Client: The target is a putative quinol monooxygenase from Flavobacteriaceae: MKVYISAIITSKPEFQDEVREALMDLVKATQQEEACILYDLHQDIDDGNRFLFYEIWEDQEGLDKHNQMPHIKTFQAFSQGKLQVPVMVYKAMKI

The starting binder is a nanobody, numbered sequentially along its chain: DVQLVESGGGLVQAGGSLRLSCAASGFTISDILMYWGRQAPGKGREWVSGIFPSGNRTAYASSVKGRFTISRDNAKNTLYLQMNNLKPEDTALYYCVKQDYYTDEDSGKKGVYEYWGQGTQVTVSS

Here is the predicted structure of the unmutated complex.
Amino acid sequence: MKVYISAIITSKPEFQDEVREALMDLVKATQQEEACILYDLHQDIDDGNRFLFYEIWEDQEGLDKHNQMPHIKTFQAFSQGKLQVPVMVYKAMKI
Amino acid sequence: DVQLVESGGGLVQAGGSLRLSCAASGFTISDILMYWGRQAPGKGREWVSGIFPSGNRTAYASSVKGRFTISRDNAKNTLYLQMNNLKPEDTALYYCVKQDYYTDEDSGKKGVYEYWGQGTQVTVSS
Repeated sequence: MKVYISAIITSKPEFQDEVREALMDLVKATQQEEACILYDLHQDIDDGNRFLFYEIWEDQEGLDKHNQMPHIKTFQAFSQGKLQVPVMVYKAMKI
Repeated sequence: DVQLVESGGGLVQAGGSLRLSCAASGFTISDILMYWGRQAPGKGREWVSGIFPSGNRTAYASSVKGRFTISRDNAKNTLYLQMNNLKPEDTALYYCVKQDYYTDEDSGKKGVYEYWGQGTQVTVSS
């Protein structure tokens, strides 16, 4: 069963540019994963600190593998202290 | 055609320092995520530190943060790990790692895998 993810990443203003660049690098690596069907990143027009992911994964196993990938570990460690709030993640099914 | 050659390991007293080098060929290290991994005796492989392709954005495992520094020299196509204040628990075979990508021609499936060098041994005596 496909897994749908919406995620919100809100950088601190002083880290906006470096978080954006790290997220763009994350997109490139994630799109190469076998289970990644869609991994789109958008920046909120009204609040440039807010970054929005829309993701589609083949199954939960593929999403679990993704969460253990080096590019994810690197981003998680990199982002510490640079976000206004913890990453908000919404796992869903299509209706 | 891809090669990763680690060097700079050795025996060092606790509290000492070593600088590891990873000479890369067959690709440009600034185009992809690079990282150092390690494998202690009897343990699995552990992610240690990574550096993103754009800029010098770096990240560290909590066990090494503040002691280790990853860097790269794009002109030499070389990745470095400066290790300070070494502890016996840092004893491991250290690997330079790149992510690589493939598409299976028969199935059309894509994937990510890790290309690991041969490693360089770091031994920290108490």

Consultant: All structures here are computed, and so is every judgment of whether an edit strengthens, weakens or preserves binding; nothing is measured.

Client: With the starting design as the baseline, does G to Q at position 111 make a tighter or a looser binder?

Consultant: Looser, the predictions say. G111, in the binder's CDR3 loop, forms a backbone-to-backbone hydrogen bond with target Q32. Glutamine loses it and only grazes target E34, while binder K110 and V112 lose contacts with target Q31 and Q32, respectively. The loop may need glycine's flexibility to lie against the target.

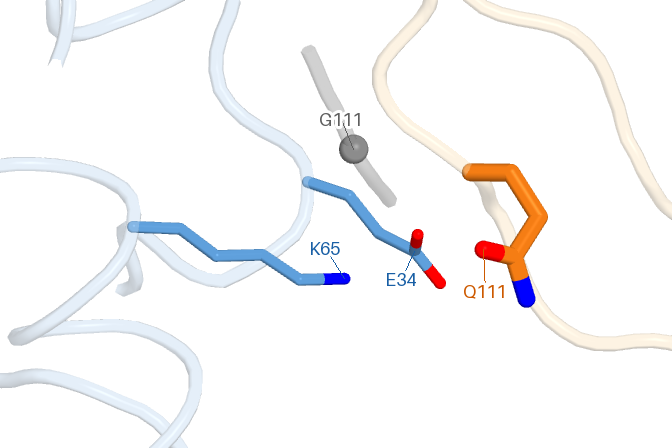
G to Q at position 111 near target E34 and K65, with the old binder overlaid on the new pose, the old side chain gray, the new one orange and target residues blue. In every panel, a dashed line is a polar contact in that particular model; the text goes by what most predictions agree on, which may be fewer bonds.

Client: How do you rate A to K at position 59?

Consultant: Most likely very harmful to predicted binding. A59, in CDR2, nestles against T74, A77 and F78 on a target helix. With lysine, no reliable complex emerges. A long, charged side chain probably cannot fit where a methyl group sits.

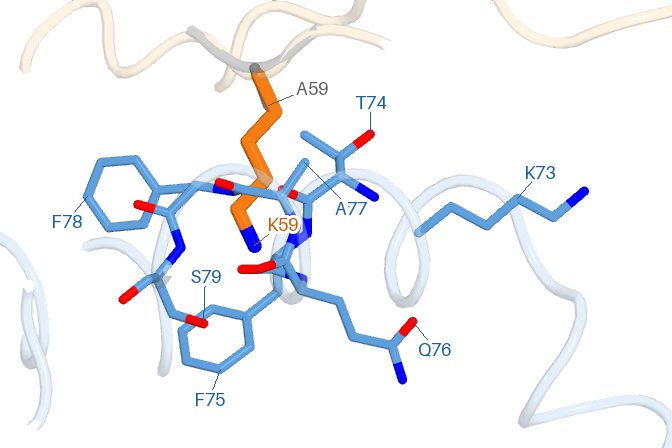
A to K at position 59, overlaid on the baseline pose, near target T74, A77 and F78.

Client: With A to Q at position 59, is binding tightened or loosened?

Consultant: Greatly loosened, by the look of the prediction. Alanine's fit against target T74, A77 and F78 again gives way to an uncertain placement. Glutamine is neutral, so charge alone cannot explain both results, and size is a likelier cause.

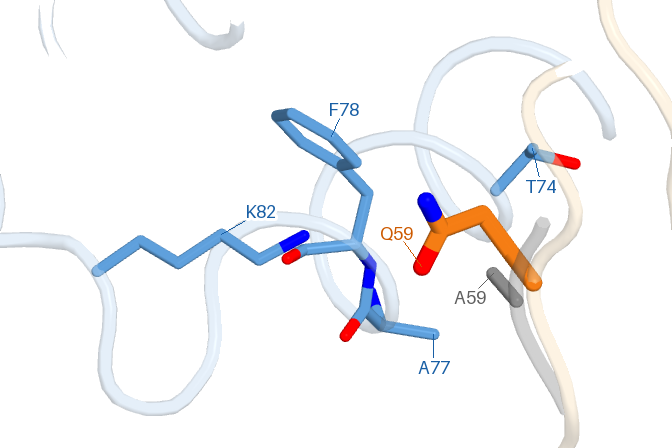
A to Q at position 59, with target T74, A77, F78 and K82.

Client: Suppose we combine G to Y at position 50, Q to Y at position 99 and K to T at position 110. Would the binder be poorer?

Consultant: Yes, it is predicted to be much poorer. In the baseline, G50 in CDR2 just reaches target T74, and Q99 in CDR3 hydrogen-bonds to target H71. Binder K110 hydrogen-bonds to the backbone of target Q31 and C36 and rests against Q32 and E33. The variant has no dependable pose. Crowding or lost hydrogen bonds could be responsible, but no edit can be singled out.

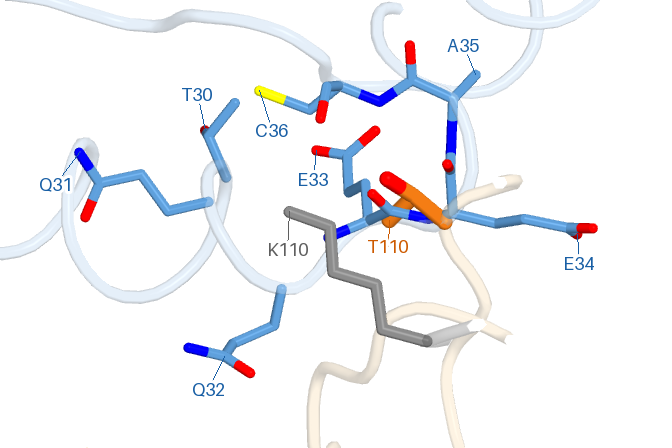
K to T at position 110, overlaid on the baseline pose, near target Q31, Q32, E33 and C36.

Client: Is the binder tighter or looser with L to M at position 33, R to K at position 57 and A to V at position 59?

Consultant: Far looser, as modelled. Binder L33, in CDR1, lies against target H71 and T74. Binder R57, in CDR2, lines target E18, E21 and F78 and forms a salt bridge with D25. The edits look conservative, yet no credible complex results. Enlarging A59 again is suspect, though this trial cannot separate it from the other edits.

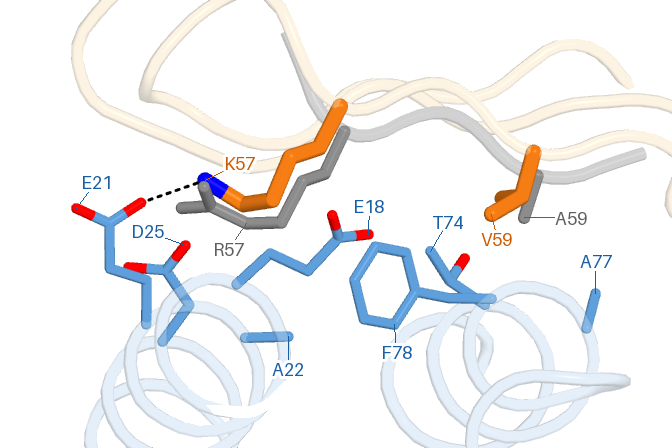
R to K at position 57 and A to V at position 59, with target E18, E21, D25, T74, A77 and F78.

Client: What is your rating of Y to R at position 101?

Consultant: Most likely harmful, on the computed evidence. In CDR3, tyrosine and arginine both lean on target Q32, but with arginine, binder K110 loses its own contact there. The added charge gains no salt bridge and may unsettle the loop.

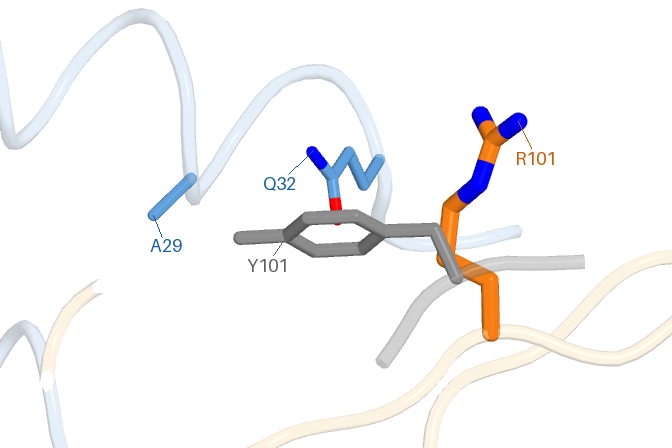
Y to R at position 101, with target A29 and Q32.

Client: Do K to H at position 109, K to L at position 110 and G to N at position 111 together tighten or loosen binding?

Consultant: They look set to loosen it greatly. In the baseline, K109 skims target E34, while K110 and G111 hydrogen-bond to the target's backbone around Q31 and Q32. The variant cannot be placed with confidence. Replacing G111 is already unfavorable with glutamine, but any of these edits could contribute.

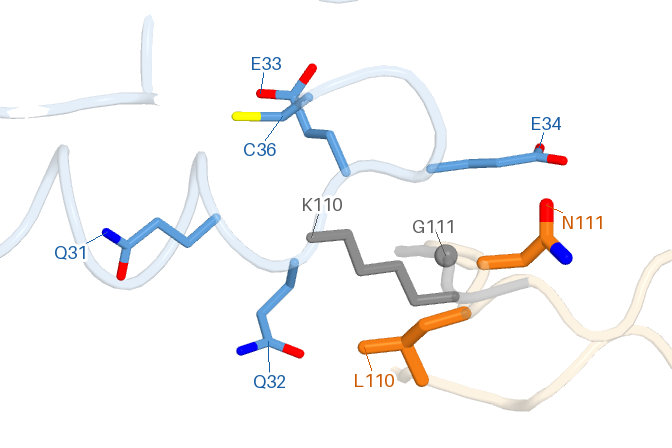
K to L at position 110 and G to N at position 111, with target Q31, Q32, E33, E34 and C36.

Client: Suppose we make Y to L at position 101. Would the binder be poorer?

Consultant: No, it is predicted to be better. Leucine keeps tyrosine's contact with target Q32 and adds A29, while binder T103 gains a hydrogen bond to Q32. A compact, nonpolar side chain seems to suit this helix surface better than a bulky ring or a charge. This variant becomes the baseline.

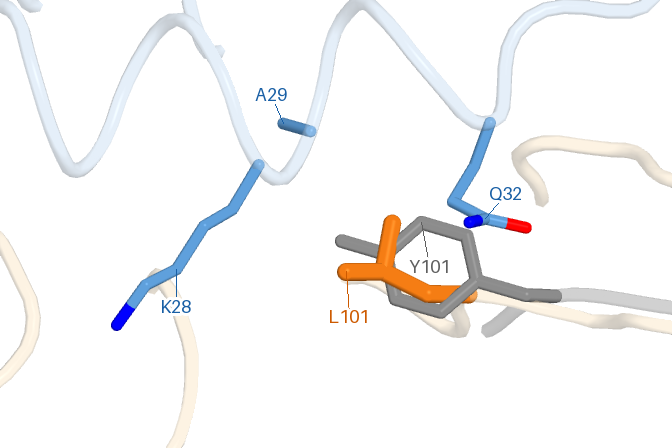
Y to L at position 101, with target K28, A29 and Q32.

Client: Does Y to T at position 102 give a tighter or a looser binder?

Consultant: A looser one, by prediction. Either side chain at this CDR3 position only brushes target Q32, and binder K109 even gains a salt bridge with target E34. The contacts don't explain the loss, and the baseline stands.

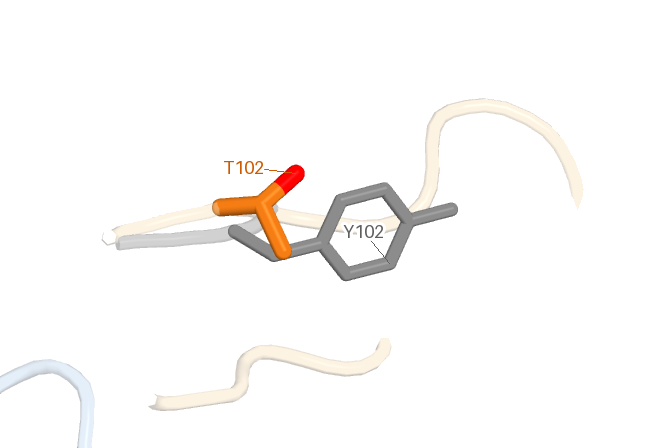
Y to T at position 102, with no target residue close enough to draw.

Client: How do you rate L to N at position 33, Y to F at position 35 and G to K at position 111 together?

Consultant: Very harmful, most likely, going by the models. In the baseline's CDR1, L33 covers target P70, H71 and T74, and Y35 meets P70. No trustworthy pose remains for the variant. Asparagine puts a polar group in a nonpolar contact, phenylalanine drops a hydroxyl, and lysine replaces the glycine bonded to target Q32. Their separate effects are unknown.

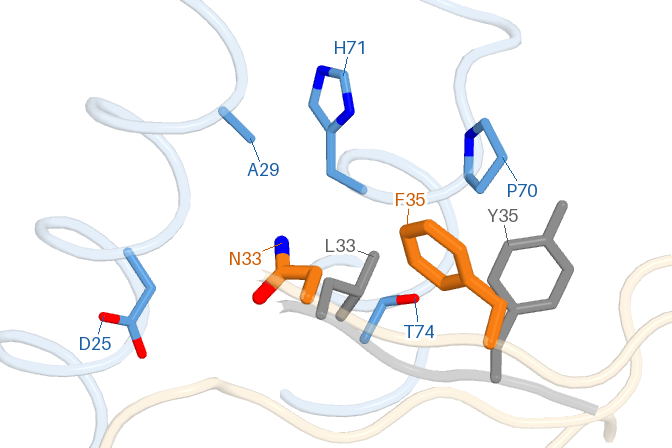
L to N at position 33 and Y to F at position 35, with target P70, H71 and T74 among the nearby residues.

Client: With F to L at position 52, is binding tightened or loosened?

Consultant: Tightened, by the look of the models. F52, in CDR2, spans two target helices, touching A22, D25, T74, F75 and F78. Leucine keeps A22, T74 and F78 and gives up the others. The smaller hydrophobic side chain may settle more comfortably between the helices despite touching less. This edit joins the baseline.

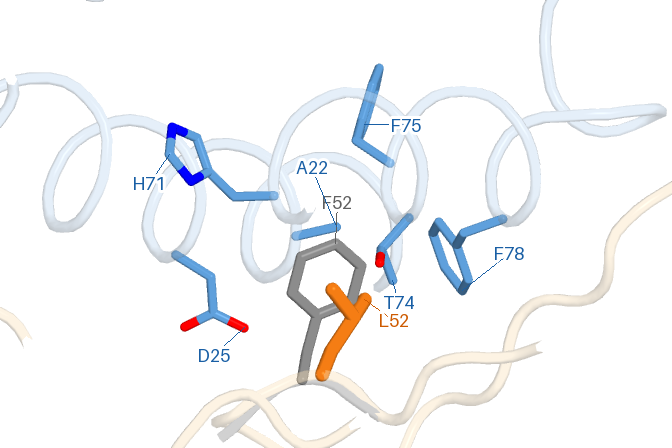
F to L at position 52, with target A22, D25, H71, T74, F75 and F78.

Client: Suppose we add N to G at position 56, S to T at position 107 and E to D at position 114. Would the binder be poorer?

Consultant: No, the computed result is a better one. Binder positions 56, in CDR2, and 107, in CDR3, make no lasting target contact before or after. At position 114 in CDR3, glutamate rests on target P70, which the shorter aspartate hardly reaches. The contacts don't account for the gain, and no edit can take sole credit. All three are carried forward.

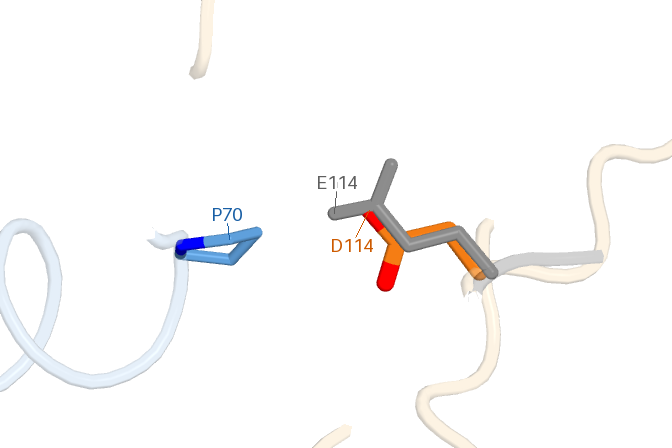
E to D at position 114, with target P70.

Client: Is the binder tighter or looser with D to Y at position 106?

Consultant: Neither; predicted affinity roughly matches the baseline. Neither residue engages the target steadily from this part of CDR3, which may be why such a different side chain is tolerated. D106 stays.

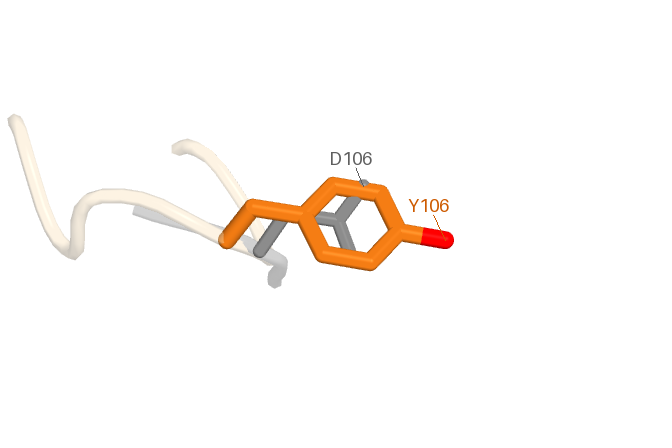
D to Y at position 106, with no target residue near enough to show.

Client: How do you rate A to V at position 59 on its own?

Consultant: Most likely very harmful to modelled binding. Valine still touches target T74, A77 and F78, but binder W47, in the framework, loses its hydrogen bond to T74. Binder R57 leaves target E21 and gains a salt bridge with E18. As with lysine and glutamine, extra bulk is the probable cause, here apparently displacing the neighbors. A59 stays.

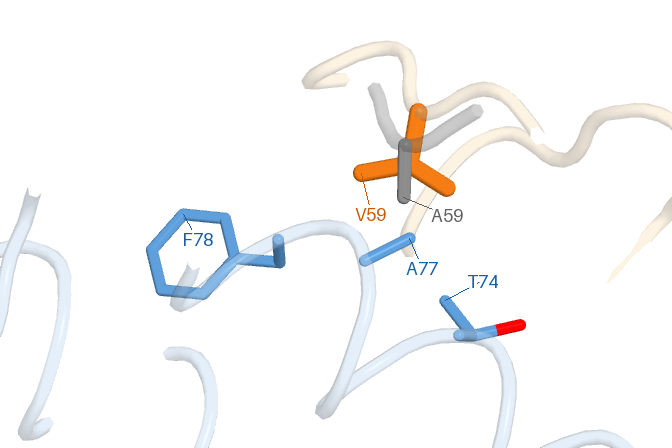
A to V at position 59, with target T74, A77 and F78.

Client: With D to E at position 100, is binding tightened or loosened?

Consultant: Seemingly neither, in the predictions. This CDR3 edit lengthens the side chain and keeps its charge, and neither version holds a contact with the target. The baseline keeps D100.

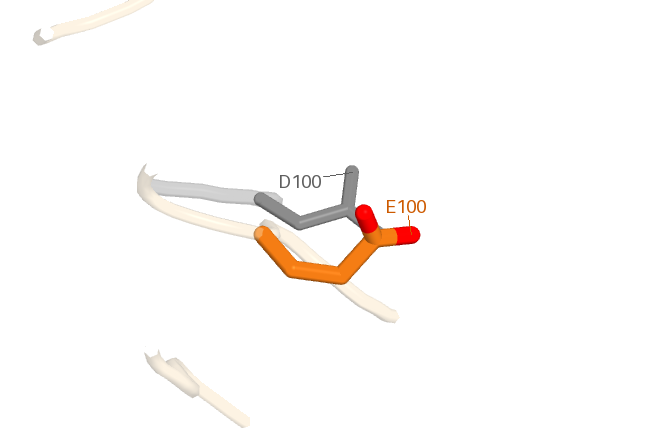
D to E at position 100, with no target residue in drawing range.

Client: Suppose G to P at position 50 were present. Would the binder be poorer?

Consultant: Yes, it is expected to be far poorer. Glycine makes only glancing contact with target T74, yet proline leaves no convincing complex. Its ring restricts the backbone and removes an amide hydrogen, which could distort the strand leading into the CDR2 loop. G50 stays.

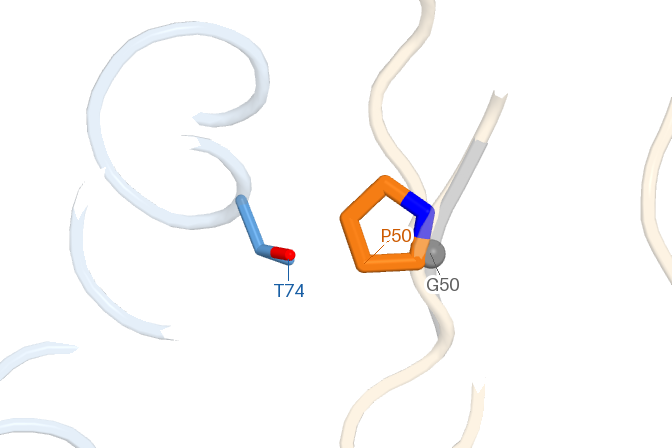
G to P at position 50, overlaid on the baseline pose, with target T74.

Client: Do T to N at position 58, L to K at position 101 and V to I at position 112 make a tighter or a looser binder?

Consultant: Much looser, according to the models. Binder position 58, in CDR2, still grazes target F78, and position 112, in CDR3, still meets Q32 and E33. Lysine at 101 keeps target Q32 but loses A29. Binder T103 and G111 lose their hydrogen bonds to Q32, and W47 its bond to T74, despite a new salt bridge from binder K109 to target E34. The result echoes arginine at 101, but the lysine is not tested alone.

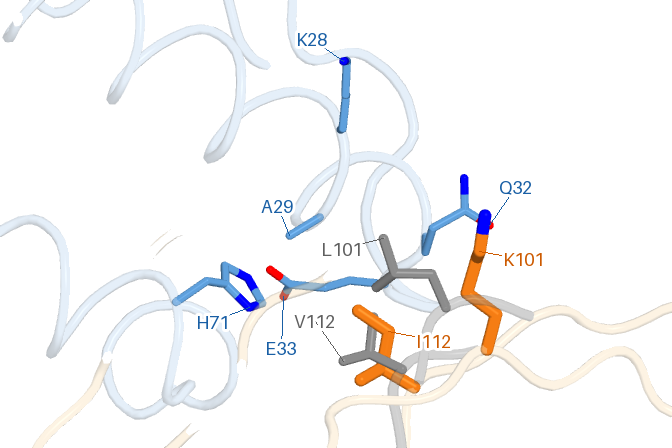
V to I at position 112 and L to K at position 101, with target K28, A29, Q32, E33 and H71.

Client: Which design is best overall?

Consultant: The current baseline, with F to L at position 52, N to G at position 56, Y to L at position 101, S to T at position 107 and E to D at position 114. It has a confidently modelled interface and is predicted to bind far better than the start: DVQLVESGGGLVQAGGSLRLSCAASGFTISDILMYWGRQAPGKGREWVSGILPSGGRTAYASSVKGRFTISRDNAKNTLYLQMNNLKPEDTALYYCVKQDLYTDEDTGKKGVYDYWGQGTQVTVSS

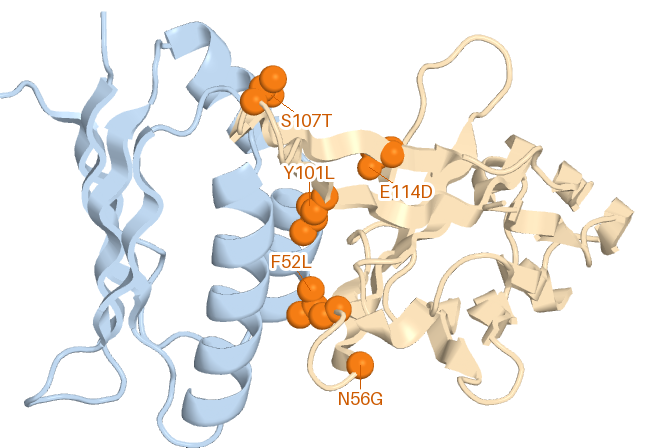
The final complex, with the target pale blue, the binder pale orange and side chains that differ from the start as orange spheres.

Client: What does this target want from a binder?

Consultant: The predictions favor close, largely nonpolar packing along target P70 to F78, supplied by binder L33, Y35, W47, L52 and A59. Position 59 does best small, and position 52 prefers leucine to phenylalanine. Polar contacts complete the fit: binder W47 hydrogen-bonds to target T74, Q99 to H71 and S54 to D25, while binder R57 now forms its salt bridge with target E21.

Around target A29 and Q32, they favor leucine at binder position 101, with T103 and the backbone of G111 hydrogen-bonding to Q32, and K110 and V112 packed alongside. They argue against enlarging A59, replacing G111, putting proline at 50 or placing a positive charge at 101. Losing Y102 also looks costly, though it scarcely meets the target.